The target was the bacterial protein YgiN, a putative quinol monooxygenase. Its site combined two strand segments with the neighboring loops and the end of a helix, and the binder was a nanobody of 122 residues, numbered sequentially along the chain rather than by an antibody scheme. All structures and binding outcomes were computed, and none was measured.

Target sequence: MIHVIATIRLQPGTRARFLEEFHGIVPDVHAEAGCIEYGPAVDLATDISAQPEVDENAVMVIEKWESLEHLKQHLQAPHMLTYRERVKDLVIETRVQILEPA

Starting nanobody: QVQLQESGGGLVQAGGSLRLSCAASGTIGSILYMGWYRQAPGKERELVAGINRNGRISYADSVKGRFTISRDNAKNTVYLQMNSLKPEDTAVYYCAVVARRPGSSTRYRDYWGQGTQVTVSS

Backbone model:
């Protein structure tokens, strides 16, 4: 079991349009072999001092997969390839952390 | 500590051309994206053209074939060549820059110019 955190930085003003496309693939991802959790999250503004400044143009994808091999299969899935083409002009950068339980 | 200076706007007749420029100065982290947005009275701000650090360019459908975005990395400057201008192109044009924060590997900052007016008369 592995955790994945993907941070997607979007061009300004496009987060709602990006999330519309992203929600379209979530059911397909949930149906993939080895998918335990998969969903988008955005910063929640709070008064907690340790929290960094909210970024209104970022989306974080919170994921859990049974194995690294399942994650690798996910990255090549047809719905992921199609989705990437649809959002490529909205995405400035993607950073990925792949983590194991400690 | 970051300043965006837009220039090149003005009044032009339909069919004419303008070239906008936006120079970024100050303490900027790694620039990831430079782009042009516009806002006409009573309308929402919309993307006109953008260019990523890797060179990927995007255009709004309404300007494809007429506008060209380019960048001079040595000067931290982005340009918008606007040809075959139409009255519908009348708007305030804003430069936007997305960069990593100086001294940070994980956080981003958006910078916006004050805008330059483009008016296209018929």
């Amino acid at each position: 079991m592995i955790h994945v955190i993907a941070t997607i930085r979007l061009q300004p003003g496009t987060r709602a349009r990006f999330l519309e496309e992203f929600h379209g693939i979530v059911p397909d991802v949930h149906a993939e072999a080895g998918c335990i959790e998969y969903g988008p999250a955005v910063d929640l503004a709070t008064d907690i001092s340790a929290q960094p400044e909210v970024d209104e143009n970022a989306v974080m994808v919170i994921e859990k997969w049974e194995s690294l091999e399942h994650l690798k299969q996910h990255l090549q899935a047809p719905h992921m390839l199609t989705y990437r083409e649809r959002v490529k002009d909205l995405v400035i950068e993607t950073r990925v952390q792949i983590l194991e339980p400690a | 500590q970051v300043q965006l200076q837009e220039s090149g706007g003005g009044l032009v007749q339909a069919g004419g051309s303008l070239r906008l420029s936006c120079a970024a100065s100050g303490t900027i982290g790694s620039i990831l994206y430079m782009g042009w947005y516009r806002q006409a009275p009573g309308k929402e701000r919309e993307l006109v053209a953008g260019i990523n650090r890797n060179g990927r360019i995007s255009y709004a459908d309404s300007v494809k074939g007429r506008f060209t975005i380019s960048r001079d990395n040595a000067k931290n400057t982005v340009y918008l060549q606007m040809n075959s201008l139409k009255p519908e192109d009348t708007a305030v044009y804003y430069c936007a820059v997305v960069a990593r924060r100086p001294g940070s590997s994980t956080r981003y900052r958006d910078y916006w110019g004050q805008g330059t007016q483009v008016t296209v008369s018929s």

In the Tyr33Gly/Arg56Lys variant, the predicted interaction with the target was greatly weakened. In CDR1, Tyr33 had hydrogen-bonded to target Gln11 and covered target Pro12 and Ile92, while Arg56 in CDR2 had rested against target Lys88. The variant could not be placed reliably. Losing the ring was the likelier cause, since lysine kept the charge of arginine, but the edits were not separated.

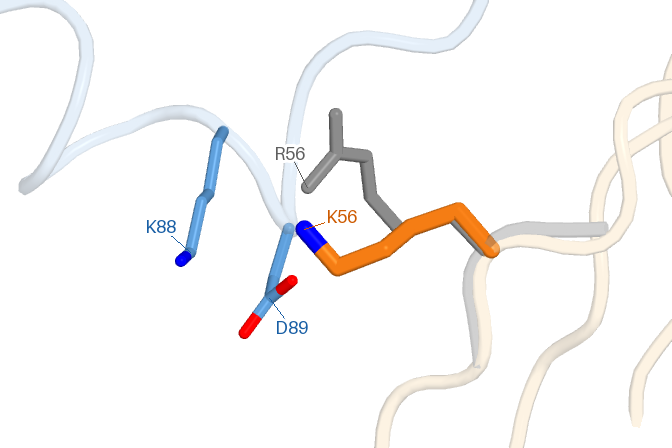
Arg56Lys overlaid on the parent pose near target Lys88 and Asp89, with the old side chain gray, the new one orange and target residues blue. These views use one predicted model apiece and draw its polar contacts as dashes; the text counts only contacts that most of the models share.

With the parent sequence, still the starting nanobody, as the baseline, Arg100Tyr/Tyr108Arg sharply lowered predicted affinity. Both CDR3 residues had engaged target Glu93, Arg100 through a salt bridge and Tyr108 through a hydrogen bond, and the ring also lay against target Arg9. No dependable pose emerged. The swap may have put a repelling charge beside that arginine.

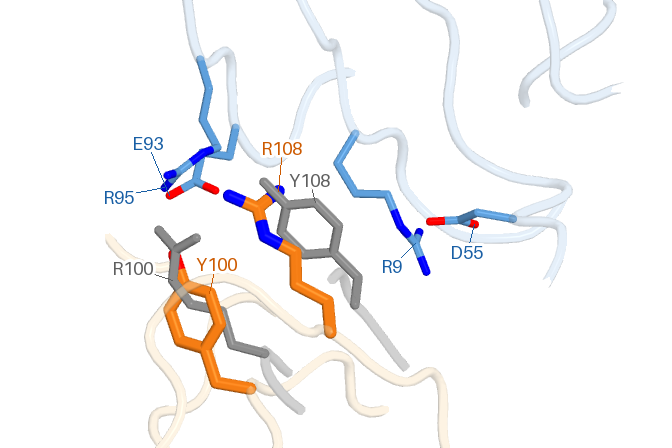
Arg100Tyr/Tyr108Arg overlaid on the parent pose near target Arg9, Glu93 and Arg95.

The binder carrying Ser58His/Arg109Glu roughly matched the parent sequence in modelled binding and was not kept. His58 in CDR2 touched target Asp89 as serine had. Arg109 in CDR3 had only grazed target Arg9 and Glu53, and glutamate made no lasting contact, which may explain why a charge reversal mattered so little.

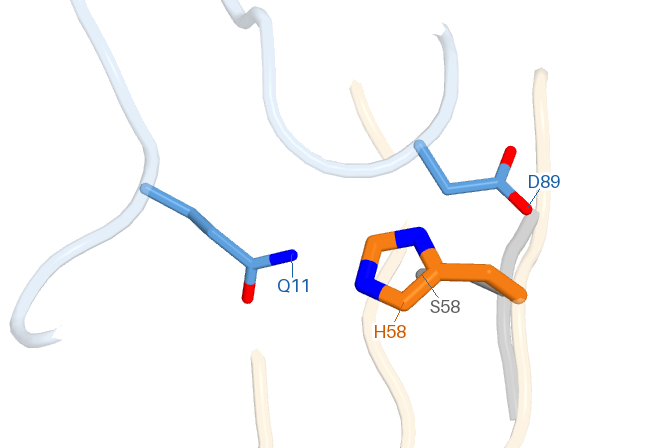
Ser58His beside target Gln11 and Asp89.

With Ile57Leu/Arg101Tyr/Tyr108Phe installed, the nanobody was predicted to be an inferior binder. Position 57 in CDR2 stayed at the fringe of target Asp89. In CDR3, Tyr101 gave up the salt bridge to target Glu53, and Phe108 stayed against target Arg9 but, lacking a hydroxyl, lost Glu93. Either polar loss could have contributed.

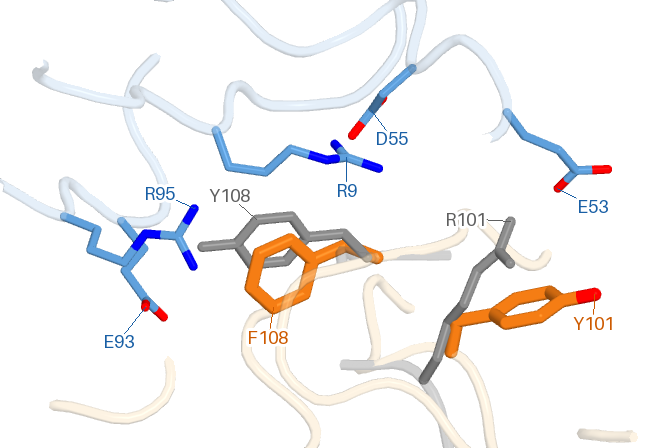
Arg101Tyr/Tyr108Phe among target Arg9, Glu53 and Glu93.

Introducing Leu32Val/Arg109Asn gave tighter predicted binding, and this variant became the parent sequence. In CDR1, Leu32 had touched target Ile92, and the shorter valine touched both Ile92 and Glu93. Asn109 remained peripheral. Binder Val98 and Thr106 gained contact with target Arg9 and Thr7, respectively, while binder Arg101 traded its salt bridge with target Glu53 for a backbone hydrogen bond. The loops may have settled closer to the strands, though neither edit could be credited alone.

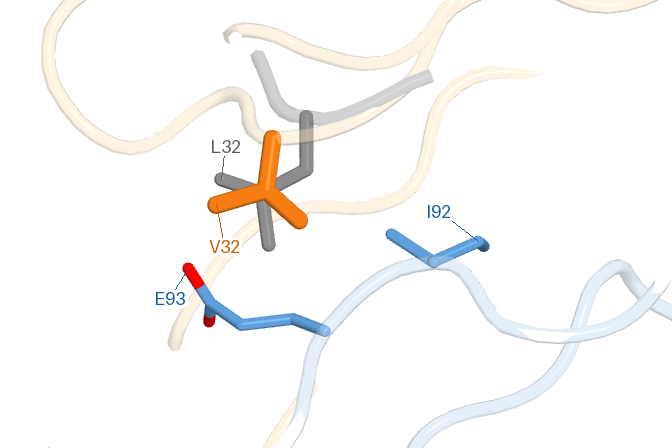
Leu32Val beside target Ile92 and Glu93.

In the Asn52Tyr/Arg100Gln variant, the modelled interaction was weakened. Asn52 in CDR2 had skimmed target Val91 and Ile92, and tyrosine made firmer contact with Ile92. Gln100, however, lost the salt bridge to target Glu93, although binder Arg53 formed one. Framework Tyr37 also shifted from target Pro12 to Gln11, suggesting that the added packing did not repay the rearrangement.

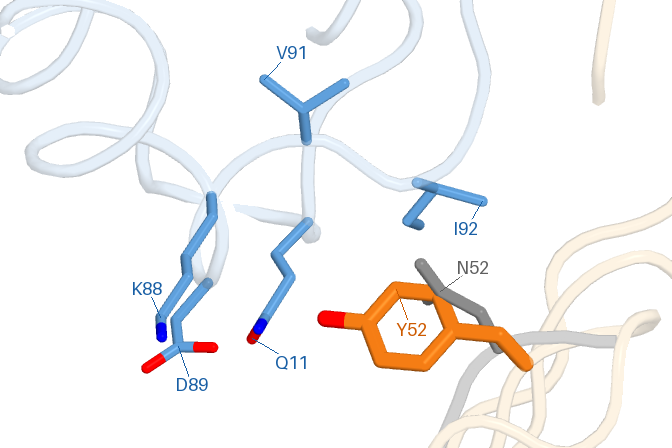
Asn52Tyr beside target Gln11, Val91 and Ile92.

Relative to the parent sequence, Arg56His/Val98Ile/Tyr108Gly lowered computed affinity by a wide margin, and the pose became uncertain. Arg56 had sat against the like-charged target Lys88, and Val98 in CDR3 against target Arg9, Pro12 and Ile92. Isoleucine was a modest change, whereas Gly108 removed both the ring beside target Arg9 and the hydroxyl for Glu93, making it the more plausible cause.

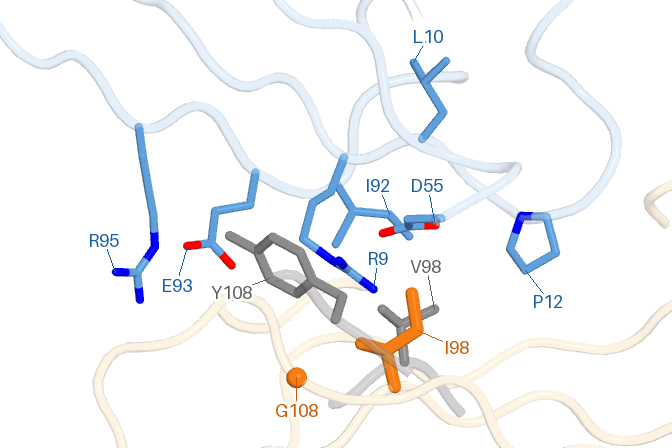
Val98Ile/Tyr108Gly near target Arg9, Pro12, Ile92 and Glu93.

The binder carrying Tyr33Asp/Gly50Arg/Arg101His underperformed the parent sequence in predicted binding. Asp33 kept target Ile92 but lost Gln11 and Pro12, and His101 let go of target Glu53. In CDR2, where glycine had scarcely reached target Gln11, Arg50 lay against it and hydrogen-bonded to the target backbone at Lys88 and Val91. These new bonds apparently could not offset the losses.

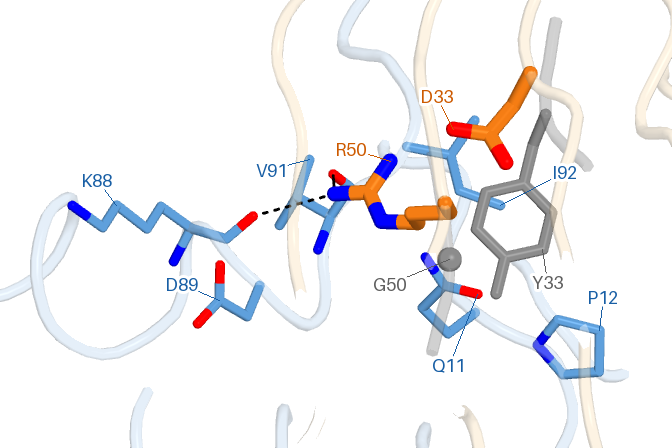
Tyr33Asp/Gly50Arg among target Gln11, Pro12, Lys88, Val91 and Ile92.

With Thr106Ser/Asp110Asn installed, the nanobody was expected to be a far inferior binder. In CDR3, Thr106 had touched target Thr7 and Arg95, and Asp110 had formed a salt bridge with target Arg9 and a hydrogen bond with Asn57. Both edits looked conservative, yet no reliable complex was found. Asparagine kept the shape of aspartate without its charge, so the lost salt bridge was a reasonable suspect.

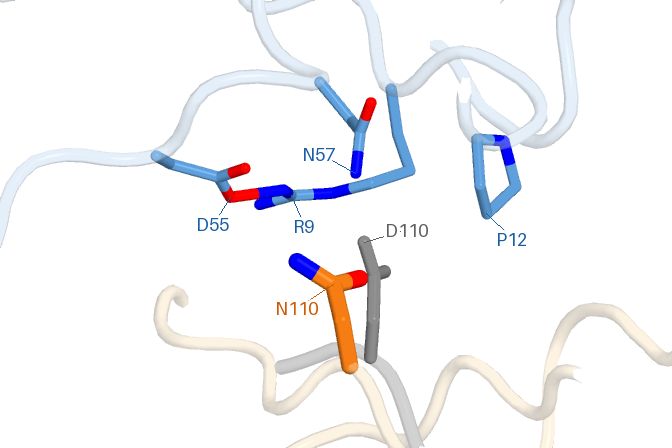
Asp110Asn near target Arg9 and Asn57.

Introducing Ser105Asp/Tyr108Arg/Asp110Ser gave much looser predicted binding, with no trustworthy pose. Ser105 in CDR3 had made a backbone hydrogen bond to target Arg95. The other two edits removed a ring and an acid from around target Arg9 and added a positive charge, probably a poor match for that side chain.

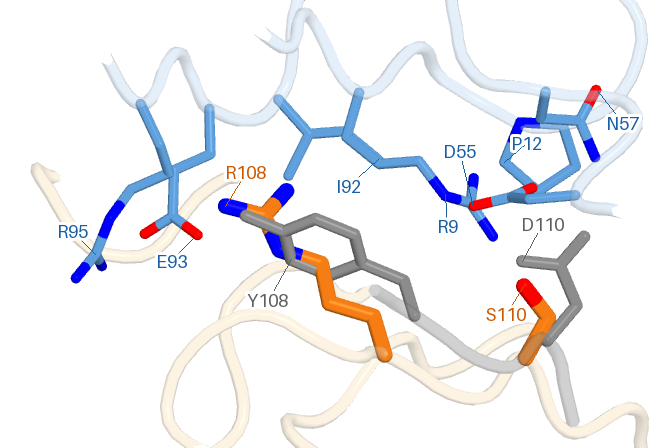
Tyr108Arg/Asp110Ser overlaid on the parent pose near target Arg9, Asn57 and Glu93.

In the Tyr33Phe/Asn52Gln/Val98Tyr variant, the predicted interaction was strengthened, and all three edits passed into the parent sequence. Phe33 gave up the hydrogen bond to target Gln11 but still covered Gln11, Pro12 and Ile92. Gln52, one carbon longer than the barely engaged asparagine, hydrogen-bonded to target Gln11 and the backbone of Asp89 and Val91, and touched Ile92. Tyr98 kept the contacts of valine and extended to target Asp55 and Asn57, hydrogen-bonding to Asp55. The longer side chains appeared to reach polar groups that the shorter ones had missed, although the gain belonged to the set.

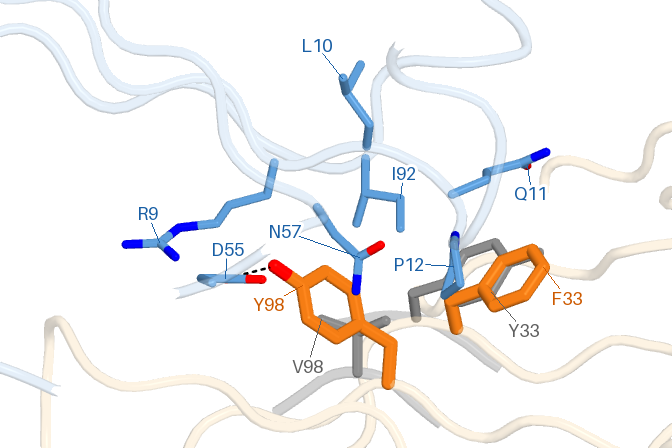
Tyr33Phe/Val98Tyr among target Arg9, Gln11, Pro12, Asp55, Asn57 and Ile92.

Against this new baseline, Ser58Arg/Tyr98Leu greatly lowered predicted affinity and left the binding geometry unresolved. Leucine had neither the reach nor the hydroxyl with which Tyr98 had engaged target Asp55. Arginine might have paired with target Asp89, which Ser58 had touched, but its bulk could equally have crowded the edge of the site.

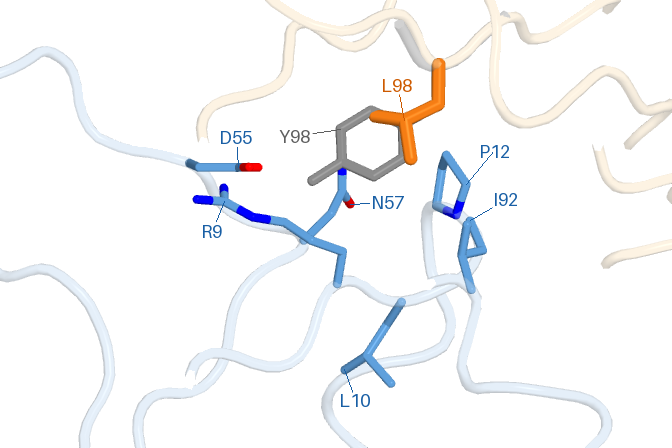
Tyr98Leu overlaid on the parent pose near target Pro12, Asp55 and Asn57.

The binder carrying Asn54Ser/Asn109Arg outperformed the parent sequence in modelled binding and replaced it. Position 54 in CDR2 made no persistent target contact before or after, and the restored Arg109 only brushed target Glu53. The contacts did not explain the gain.

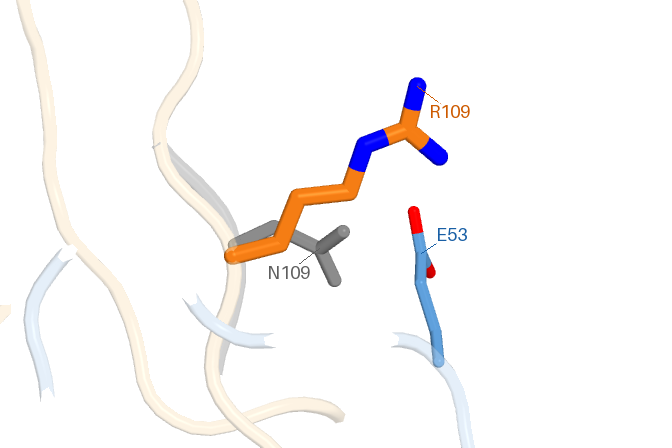
Asn109Arg near target Glu53.

With Ser58Glu/Tyr108Asn installed, the nanobody was predicted to be a much poorer binder. Ser58 had been hydrogen-bonded to target Gln11, and Tyr108 had held target Arg9 and Glu93. The variant docked differently, with Glu58 glancing off target Leu81 and Asn108 off target Asp28. Loss of the ring, or a new acid near target Asp89, may have disfavored the original pose.

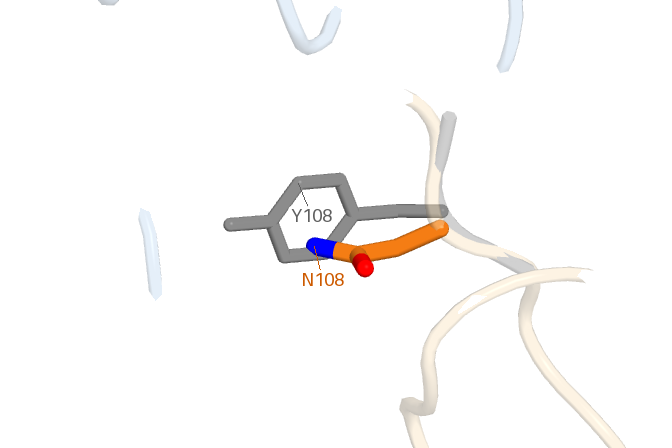
Tyr108Asn with the parent binder overlaid on the variant's pose and no target residue near enough to draw.

Introducing Phe33Trp/Tyr98Val gave far looser computed binding. Trp33 covered the same target residues as phenylalanine, but Val98 no longer reached target Asp55 or Asn57. The unedited Gln52 also lost its hold on target Gln11, Asp89 and Ile92. Valine had served in earlier designs, so its cost here may have depended on its new neighbors.

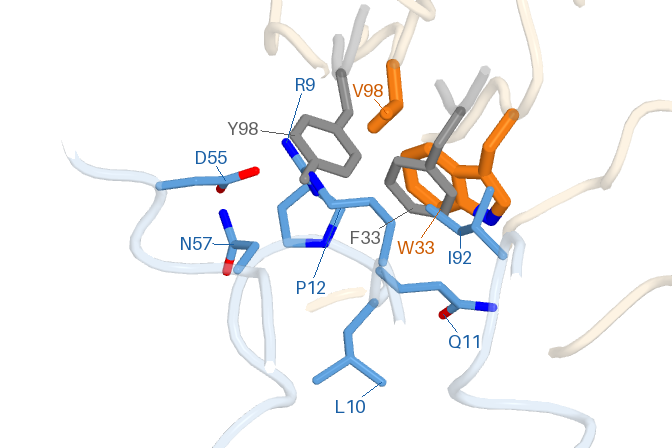
Phe33Trp/Tyr98Val among target Gln11, Pro12, Asp55, Asn57 and Ile92.

In the Tyr98Trp/Arg109Phe variant, the predicted interaction was severely weakened, and no convincing pose remained. Arg109 had barely met target Glu53, and its position had accepted glutamate and asparagine. That cast more suspicion on Trp98, which lacked the hydroxyl for target Asp55 and may have been too wide for the space beside Pro12.

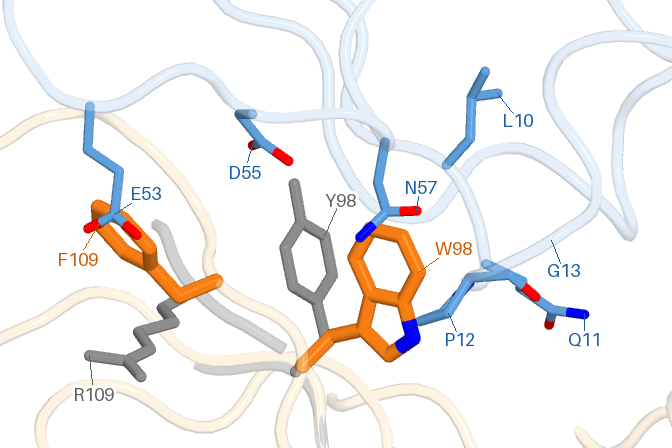
Tyr98Trp/Arg109Phe overlaid on the parent pose near target Pro12, Glu53, Asp55 and Asn57.

Compared with the parent sequence, Ser58Asn/Tyr98Val/Thr106Val lowered predicted affinity. Asn58 kept the hydrogen bond to target Gln11 and also touched Asp89. Val106 touched target Thr7 but lost a backbone hydrogen bond to Arg9. Val98 again fell short of target Asp55 and Asn57, and binder Gln52 shed the same contacts as in the previous Tyr98Val variant. The repetition suggested that Tyr98 helped to seat the binder so that Gln52 could bond.

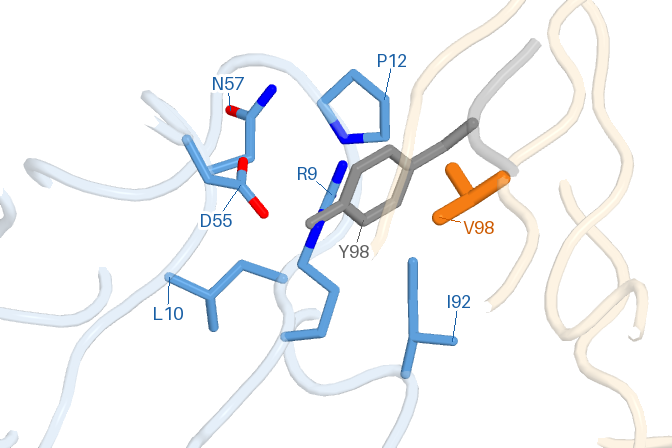
Tyr98Val near target Arg9, Pro12, Asp55 and Asn57.

The binder carrying Phe33Ile/Gln52Val/Tyr108Asp fell far below the parent sequence in predicted binding and had no well-defined pose. Ile33 removed the flat ring over target Pro12 and Ile92, and Val52 could not reproduce the hydrogen bonds of the glutamine amide. Asp108 might have attracted target Arg9, but it would also have faced the like-charged Glu93.

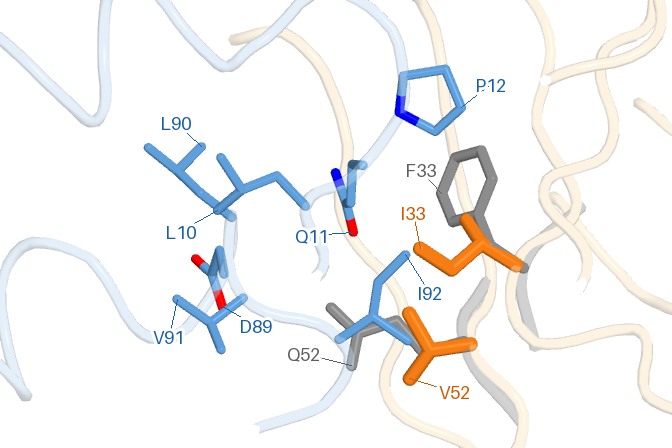
Phe33Ile/Gln52Val overlaid on the parent pose near target Gln11, Pro12, Asp89, Val91 and Ile92.

With Phe33Val/Tyr98Leu/Tyr108Arg installed, the nanobody was expected to bind far more weakly, and its position on the target was indeterminate. The edits removed three rings that together had covered target Arg9, Pro12 and Ile92, along with the hydroxyls for target Asp55 and Glu93. Their individual costs could not be told apart.

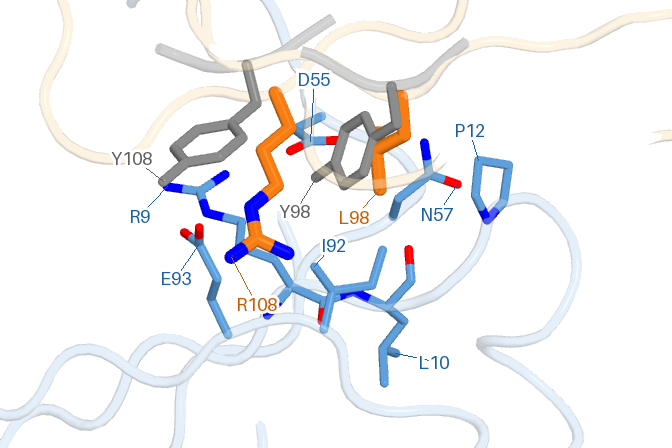
Tyr98Leu/Tyr108Arg overlaid on the parent pose near target Arg9, Asp55 and Glu93.

The best design overall differed from the start by Leu32Val/Tyr33Phe/Asn52Gln/Asn54Ser/Val98Tyr. It had a confidently modelled interface and was predicted to bind far better than the starting nanobody.

Final nanobody: QVQLQESGGGLVQAGGSLRLSCAASGTIGSIVFMGWYRQAPGKERELVAGIQRSGRISYADSVKGRFTISRDNAKNTVYLQMNSLKPEDTAVYYCAVYARRPGSSTRYRDYWGQGTQVTVSS

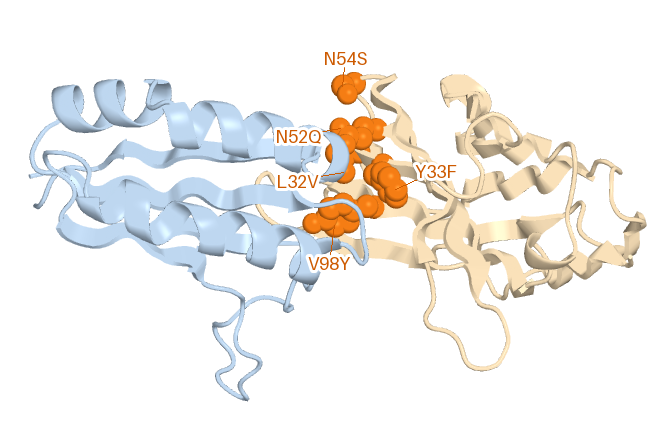
The final complex, with the target pale blue, the binder pale orange and the side chains that differ from the start as orange spheres.

The predictions favored a binder that covered target Pro12 and Ile92 with nonpolar surface and hydrogen-bonded to the polar groups around them. That meant phenylalanine at binder position 33, flanked by Val32 and framework Tyr37, with tyrosine at 98 reaching target Asp55 and tyrosine at 108 spanning target Arg9 and Glu93. Glutamine suited position 52, where it bonded to target Gln11 and exposed backbone. Ser58 added a bond to target Gln11, Thr106 a backbone bond to target Arg9, and Arg53 a salt bridge to target Glu93.

Because every variant combined edits, the cautions were inferences. The predictions disfavored variants with a non-aromatic residue at 33, any tested replacement of Tyr108 or of Tyr98 once installed, long or charged side chains at 58, or loss of Arg100 or Asp110, even though these last two were not among the final steady contacts. Positions 54 and 109 lay at the margin and showed no clear need for a particular target contact.